The target was a glutaredoxin domain-containing protein from Caudoviricetes.

Target sequence: MMYIIYGKKDCAACDQAQKLLERKGVMHNVLKLDEDYDMEHLMEVCETLECVPPRSFPFIVKAFGLPEGEGDYALTLASLQMELGK

Starting nanobody (VHH), numbered sequentially along the chain: QLQLQESGPGLVKPSETLSLTCTVSGGSIENRYNIWGWIRQPPGKGLEWIGDIHYSGIAKYNPSLENRVTISVDTSKNQFSLKLSSVTAADTAVYYCARYEVGTSDGGEPDVRGQGTLVTVSS

Here is the predicted structure of the unmutated complex.
């Protein structure tokens, strides 16, 4: 299981999400828009997860490493905080 | 210029269903990179997010409301709608429809918002 942060440059909320995951000692990867992925890739992820595309960054995926992404789901910074605690 | 207009009854009886429609004009609801949302503001209180929908029909709701709310889209009419069941006086608010762009704003603020419509829940 790991968290994937889809973020961008100069994103304070993305930094907050990363710092929270570091504090909790959970496996994670941070991707940056136009460096590691583009909006088309993000939209394909949302289609696969059958979730509403994000209004704002970060867009976070909890990935379980199962075939076809079974059980994976999307989070915002706020819902990540609710799951893990501040 | 894309515009949003809320329509529906301004008065709803307790325990009934609040039903609103947002009509999109000057542009298409069928846009992959847009998200369509409902927000409300009770008298004297802050804005409360109700939910979002993508034109594909996938919706996401405020957890505090999700068991009473349905948002749907009708692309043939260029409209999206809100139904809120089992209403009480606490649901009295100004209701707004809104458009958001995917991944573009720091605060998730809408790039287009309707004028709002007051819905009063009263016997």
């Amino acid at each position: 299981m790991m968290y994937i942060i889809y973020g961008k440059k100069d994103c304070a909320a993305c930094d907050q999400a990363q710092k929270l995951l570091e504090r909790k000692g959970v496996m994670h990867n941070v991707l940056k828009l136009d460096e590691d992925y583009d909006m088309e890739h993000l939209m394909e992820v949302c289609e696969t997860l059958e979730c509403v595309p994000p209004r704002s960054f970060p867009f976070i995926v909890k990935a379980f490493g199962l075939p076809e992404g079974e059980g994976d789901y999307a989070l915002t910074l706020a819902s990540l905080q609710m799951e893990l605690g501040k | 210029q894309l515009q949003l207009q809320e329509s529906g009854p301004g008065l709803v009886k307790p325990s009934e269903t609040l039903s609103l429609t947002c009509t999109v004009s000057g542009g298409s609801i069928e846009n992959r990179y847009n998200i369509w949302g409902w927000i409300r503001q009770p008298p004297g209180k802050g804005l409360e997010w109700i939910g979002d929908i993508h034109y594909s029909g996938i919706a996401k709701y405020n957890p505090s409301l999700e068991n009473r709310v349905t948002i749907s889209v009708d692309t043939s009419k260029n409209q999206f709608s809100l139904k809120l069941s089992s209403v009480t006086a606490a649901d009295t608010a100004v209701y707004y429809c809104a458009r958001y762009e995917v991944g573009t704003s720091d605060g998730g603020e809408p790039d287009v918002r309707g004028q709002g419509t007051l819905v009063t829940v009263s016997s």

All structures and effects described here were predicted by computer, and none was confirmed by experiment.

The first round made two changes to the binder, Arg32→His in CDR1 and Gly103→Gln in CDR3. Arg32 had formed salt bridges with Glu40 and Glu47 on a target helix and rested against its Met43, while the backbone of Gly103 had hydrogen-bonded to that of target Pro54 and Arg55. Predicted affinity was much lower, and the starting design remained the current lead. The variant could not be placed reliably on the target. Histidine, short and mostly neutral, probably could not replace the salt bridges, though the glutamine may also have contributed.

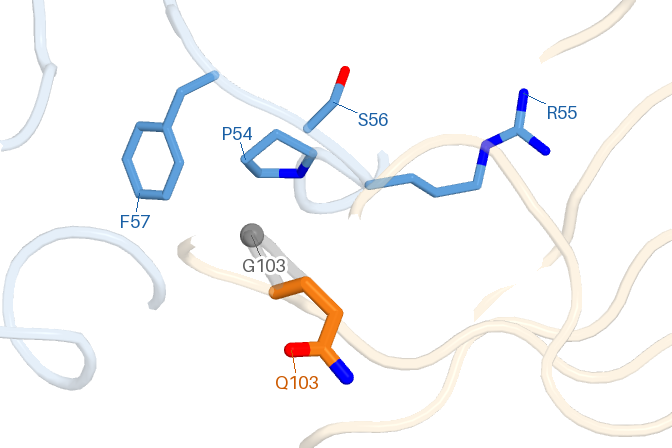
Gly103→Gln near target Pro54, Arg55, Ser56 and Phe57, with the old side chain gray, the new one orange and target residues blue. These views use one predicted model apiece and draw its polar contacts as dashes; only those that persist from model to model count as bonds in the text.

Round 2 combined His54→Tyr and Ile58→Val in CDR2. His54 had lain against target Pro53, and Ile58 against Glu50, Cys51 and Val52 of the same target loop. Predicted affinity rose, and this design became the current lead. Tyr54 kept the proline contact, while Val58 touched only target Val52. Elsewhere, the backbone of binder Gly108 gained a hydrogen bond to target Arg55, and binder Tyr33 lost its bond to target Glu40. A larger aromatic ring may have covered the proline better, but neither change was tested alone.

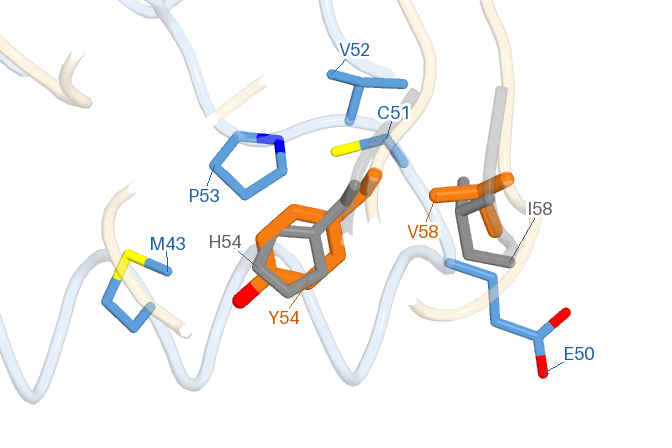
Ile58→Val and His54→Tyr beside target Met43 and the loop from Glu50 to Pro53.

Round 3 introduced Asp52→Pro and Gly103→Ala. Asp52 had held target Arg55 in a salt bridge, and Gly103 had paired with the target backbone. The variant had lower predicted affinity and was set aside. Pro52 touched target Val52 instead of Arg55, and the binder also lost its Lys60 contact and Gly108 hydrogen bond. Ala103 preserved the backbone pairing and reached target Phe57, which made the proline and the missing salt bridge the likelier cause.

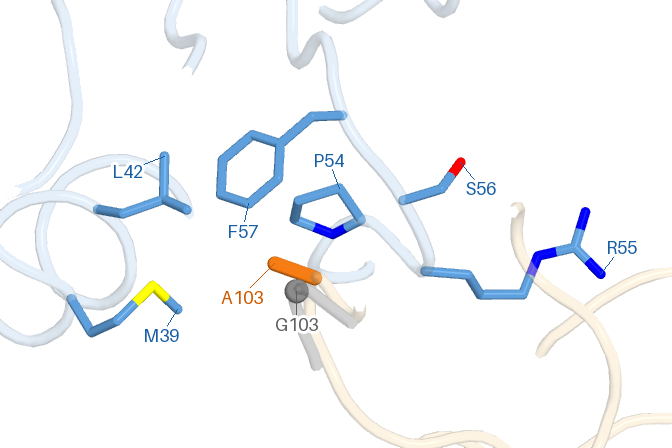
Gly103→Ala among target Met39, Pro54, Arg55 and Phe57.

In round 4, Lys60→Glu reversed the charge of a CDR2 residue that had leaned on target Val52. Predicted affinity was essentially unchanged, so the current lead kept its lysine. Glu60 still touched that valine and added a hydrogen bond to its backbone. The sign of the charge seemed to matter little here, perhaps because either side chain could offer its carbon stem to the valine.

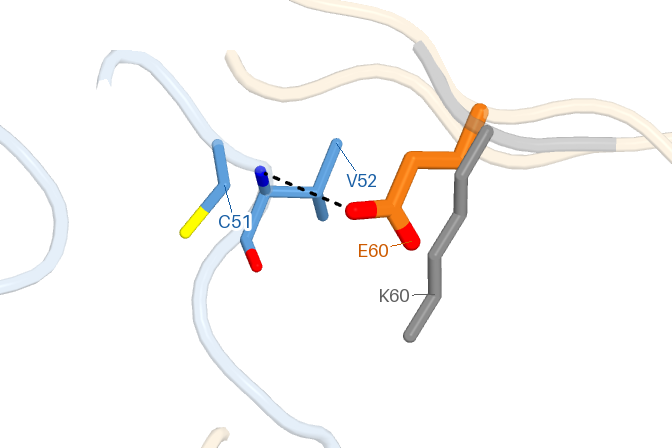
Lys60→Glu next to target Cys51 and Val52.

Round 5 tested Ala59→Ile, at a CDR2 position that had only grazed target Val52. Predicted affinity fell sharply, and the change was dropped. Ile59 made no consistent contact with the target, so the contacts did not explain the size of the loss. The bulkier, branched side chain may have disturbed the way CDR2 presented its neighboring residues.

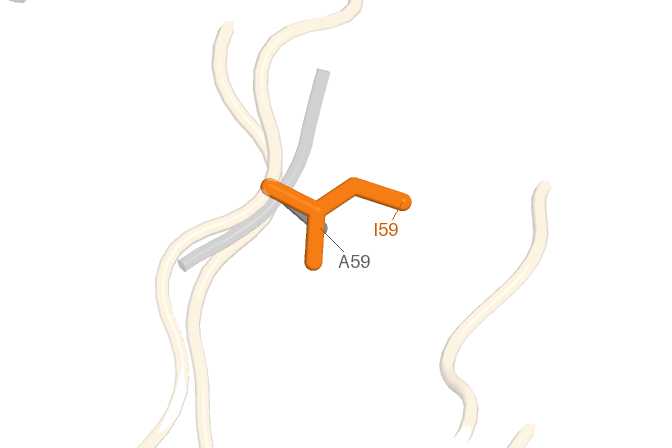
Ala59→Ile, with the old binder laid onto the new pose and no target residue close enough to be drawn.

Round 6 made the single change Asp52→Leu, replacing the residue that had sat against target Arg55 and paired with its charge. The result was a far lower predicted affinity, and Asp52 stayed. No dependable binding arrangement emerged. Leucine has roughly the shape of aspartate but no charge, which suggested, in agreement with the proline variant, that the arginine needed an acidic partner here.

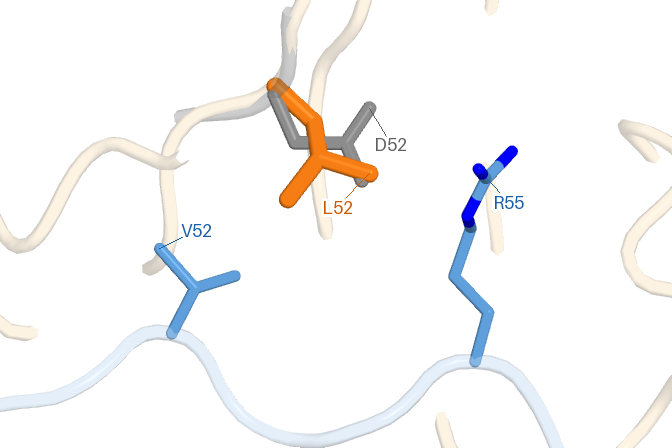
Asp52→Leu near target Val52 and Arg55, with the variant laid onto the earlier design's pose.

Two CDR3 changes, Tyr100→Trp and Val102→Ser, made up round 7. In the current lead, Tyr100 had both touched and hydrogen-bonded to target Arg55, and Val102 had contacted target Pro53. Predicted affinity was lower, and neither change was kept. Trp100 still lay against the arginine but made no hydrogen bond, and the bond from binder Gly108 vanished too. Ser102 traded target Pro53 for Met43 and a hydrogen bond to the backbone of target Pro54. New contacts elsewhere, including a salt bridge from binder Arg32 to target Glu44, apparently did not offset these losses.

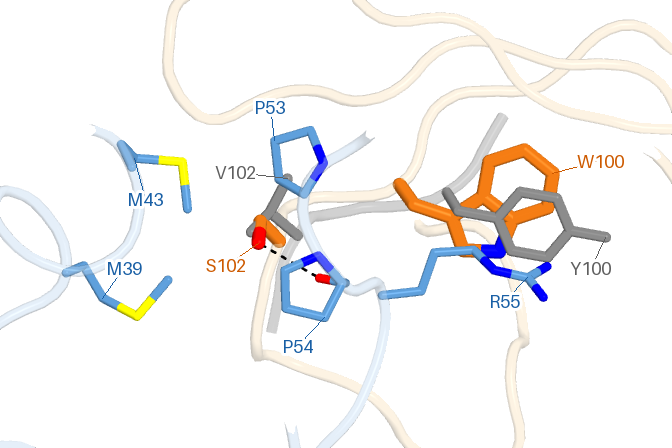
Val102→Ser and Tyr100→Trp with target Met39, Met43, Pro53, Pro54 and Arg55.

Round 8 paired Tyr54→Phe with Thr104→Tyr. Tyr54 had covered target Pro53, and Thr104 in CDR3 had bonded backbone to backbone with target Arg55. With predicted affinity about the same, the current lead stood. Phe54 kept the proline contact and added target Met43, Tyr104 kept the backbone bond, and binder Tyr33 regained its hydrogen bond to target Glu40. Unless opposing effects canceled, the hydroxyl at position 54 was dispensable and position 104 worked mainly through its backbone.

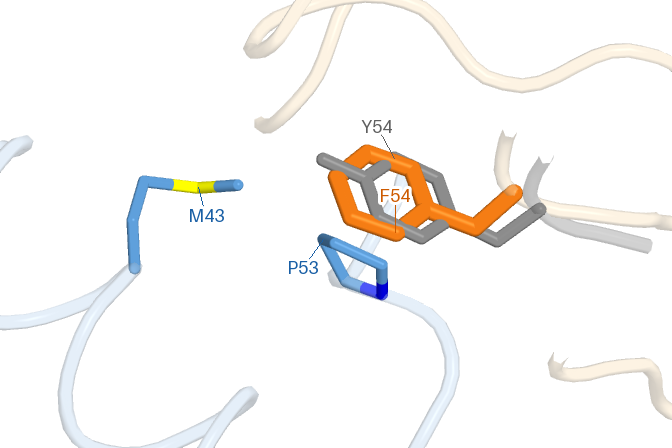
Tyr54→Phe beside target Met43 and Pro53.

In round 9 the changes were Glu30→Phe and Val58→Ile. Glu30 in CDR1 had made no lasting contact with the target, while Val58 had touched target Val52. Predicted affinity dropped, and both were discarded. Phe30 likewise found no steady partner, and Ile58 met target Glu50 and Cys51 in place of Val52. Isoleucine may have fitted this spot less well than valine, consistent with round 2, but an indirect effect of Phe30 could not be excluded.

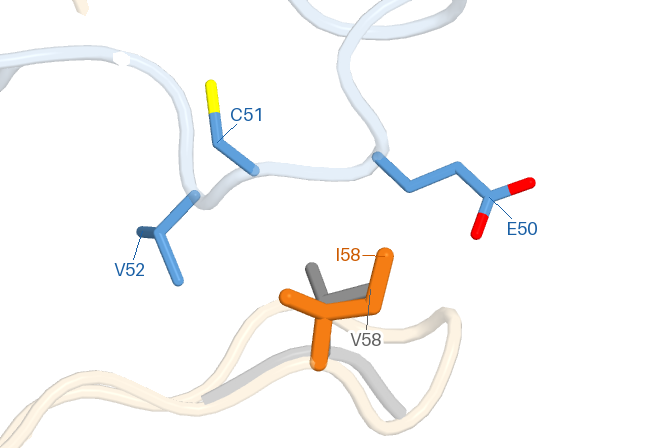
Val58→Ile alongside target Glu50, Cys51 and Val52.

Round 10 tried Tyr54→Asp by itself, exchanging the ring that had rested on target Pro53 for a short acidic side chain. This gave a much lower predicted affinity, so Tyr54 was retained. The modelled complex was too uncertain to assign contacts. Aspartate offered little nonpolar surface for the proline, and its charge was probably costly to bury against a hydrophobic patch.

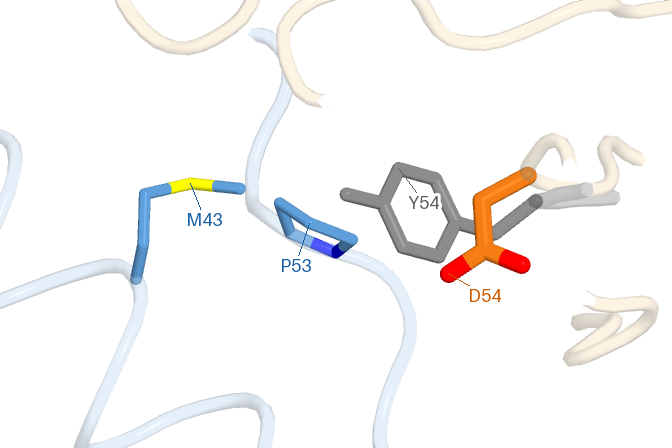
Tyr54→Asp near target Met43 and Pro53.

Round 11 brought Val58→Trp and Thr104→Gly. Val58 had reached only target Val52, and Thr104 had made its backbone bond to target Arg55. Predicted affinity was higher, and both changes entered the current lead. Trp58 spread across target Glu47, Glu50 and Cys51, where the helix gave way to the loop, and Gly104 maintained the backbone bond. The broad indole, reaching a helix residue that neither valine nor isoleucine had touched, was a plausible source of the gain, although added backbone freedom from glycine could also have helped.

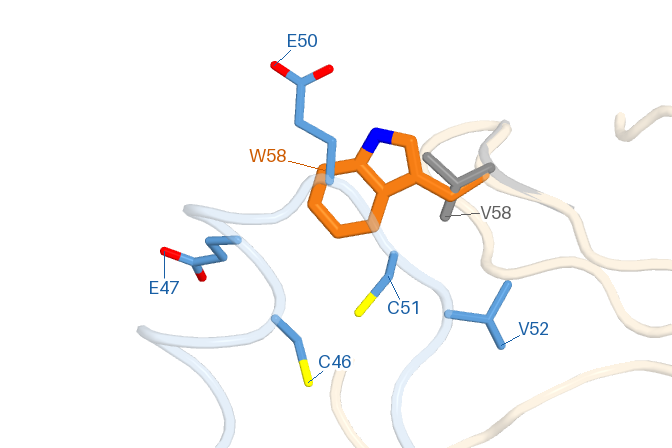
Val58→Trp with target Cys46, Glu47, Glu50, Cys51 and Val52.

Tyr54→Leu and Gly103→Pro followed in round 12. Tyr54 had contacted target Pro53, and Gly103 had bonded to the backbone of target Pro54 and Arg55. Predicted affinity was far below that of the current lead, which was kept. The variant had no well-defined position on the target. Proline lacks an amide hydrogen and restricts the backbone, so it likely disrupted the pairing, and losing the aromatic ring at position 54 may have added to the cost.

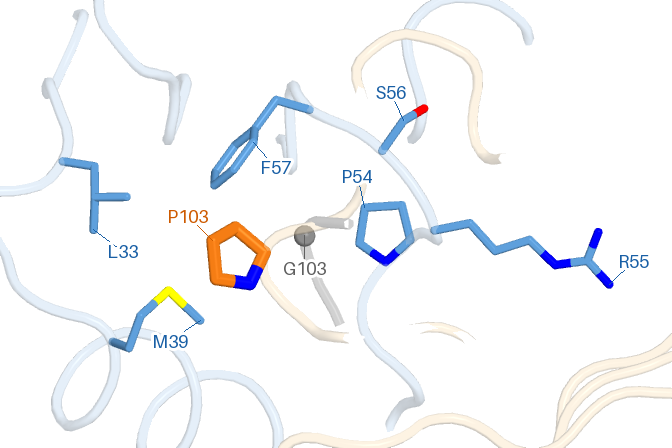
Gly103→Pro among target Met39, Pro54, Arg55, Ser56 and Phe57.

Round 13 applied Ile35→Trp and Val102→Trp. Ile35 in CDR1 had nestled against target Val52, Pro53 and Arg55, and Val102 had touched the same proline. A large fall in predicted affinity followed, and neither change was carried forward. The prediction gave no trustworthy contacts. Both positions already sat close to the target loop, so there may have been no room for one or both indoles.

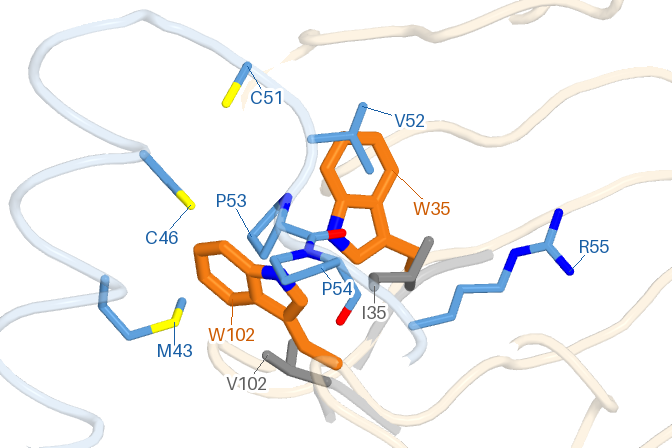
Val102→Trp and Ile35→Trp around target Met43, Val52, Pro53 and Arg55, with the variant laid onto the earlier design's pose.

Round 14 altered CDR3 with Val102→Asp and Ser105→Tyr. Val102 had sat against target Pro53, whereas Ser105 had only brushed target Arg55 and Ser56. Predicted affinity came out much lower, leaving the current lead in place. How the variant would dock was unclear. A charge beside the nonpolar proline was a likely liability, but its effect could not be separated from the added bulk at position 105.

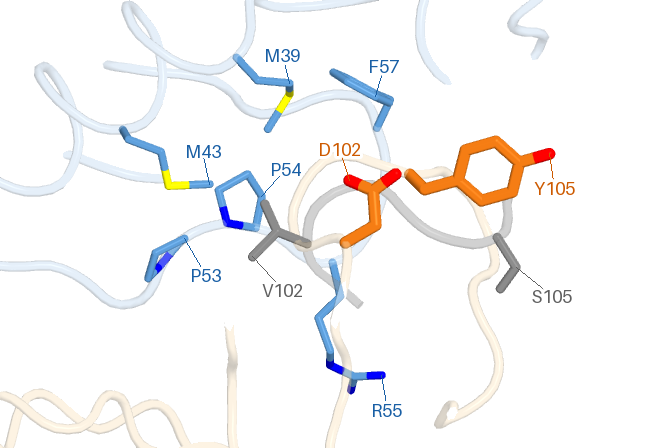
Val102→Asp and Ser105→Tyr near target Met39, Met43, Pro53, Arg55 and Phe57.

Round 15 joined Tyr54→Gly to Glu101→Thr. Tyr54 had lain over target Pro53, and Glu101 in CDR3 had made only glancing contact with target Pro54 and Arg55. The pair lowered predicted affinity and was not adopted. Gly54 lost the proline and scarcely reached target Val52, while Thr101 remained as peripheral as the glutamate. Binder Val102 picked up target Met39 and Met43, but the binder's Lys60 contact and Gly108 hydrogen bond disappeared. Removal of the ring seemed the more probable cause.

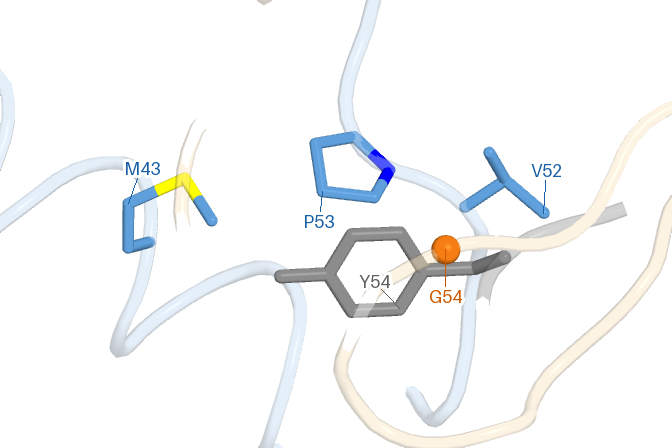
Tyr54→Gly beside target Met43, Val52 and Pro53.

Round 16 consisted of Gly103→Val alone. The glycine had engaged target Pro54 and Arg55 purely through backbone hydrogen bonds. Predicted affinity went up, making this variant the current lead. Val103 kept those bonds and set its side chain against target Met39, Pro54, Ser56 and Phe57. It appeared to fill a largely hydrophobic hollow that glycine had left empty. Alanine had begun to reach the same spot in round 3, where the accompanying change may have masked any benefit.

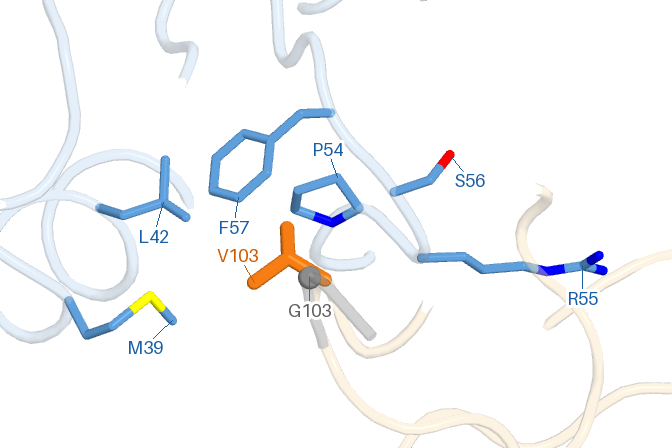
Gly103→Val among target Met39, Leu42, Pro54, Arg55, Ser56 and Phe57.

Round 17 combined Tyr100→Lys and Ser105→Thr. Tyr100 had lain against target Arg55, and Ser105 had skimmed target Arg55 and Ser56. Predicted affinity was much lower, and both changes were rejected. Lys100 still touched the arginine, and Thr105 had no stable contact. Despite some added packing by binder Trp58 and Val103, the salt bridges from binder Asp52 to target Arg55 and from binder Arg32 to target Glu47 were lost, as was the contact of Val103 with target Met39. A positive charge next to the arginine probably unsettled the network around it.

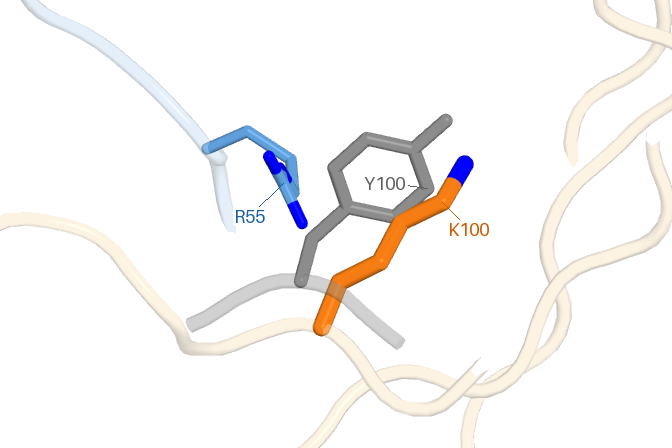
Tyr100→Lys next to target Arg55.

The best design overall was the one from round 16, which differed from the start by His54→Tyr, Ile58→Trp, Gly103→Val and Thr104→Gly. Its predicted affinity was far higher than that of the starting nanobody, and its interface was modelled with confidence.

Final sequence: QLQLQESGPGLVKPSETLSLTCTVSGGSIENRYNIWGWIRQPPGKGLEWIGDIYYSGWAKYNPSLENRVTISVDTSKNQFSLKLSSVTAADTAVYYCARYEVVGSDGGEPDVRGQGTLVTVSS

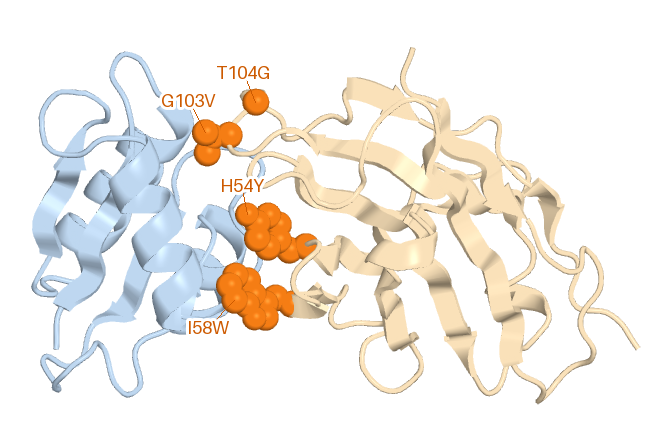
The whole final complex, with the target pale blue, the binder pale orange and the side chains that differ from the start as orange spheres.

Taken together, the predictions favored a binder that gripped the target loop from Glu50 to Phe57 and surrounded its Arg55. On the binder, that meant an acidic residue at 52, tyrosine at 100 and a CDR3 backbone free to hydrogen-bond at 103, 104 and 108. They also favored nonpolar side chains sized to each site: an aromatic ring at 54 over target Pro53, a broad tryptophan at 58, valine at 103 beside target Phe57, and compact residues at 35 and 102. The evidence for 35, 58, 100 and 102 came only from paired changes. Salt bridges from binder Arg32 to target Glu40 and Glu47, and from binder Asp106 to target Lys8, completed the interface, while the side chains at binder positions 60 and 104 appeared tolerant.

The predictions disfavored removing the binder's acid at 52, putting aspartate at 54 or enlarging Ala59 to isoleucine. With less certainty about the individual change responsible, they also disfavored histidine at 32, lysine at 100, polar residues at 102, proline or glutamine at 103, and tryptophans at both 35 and 102.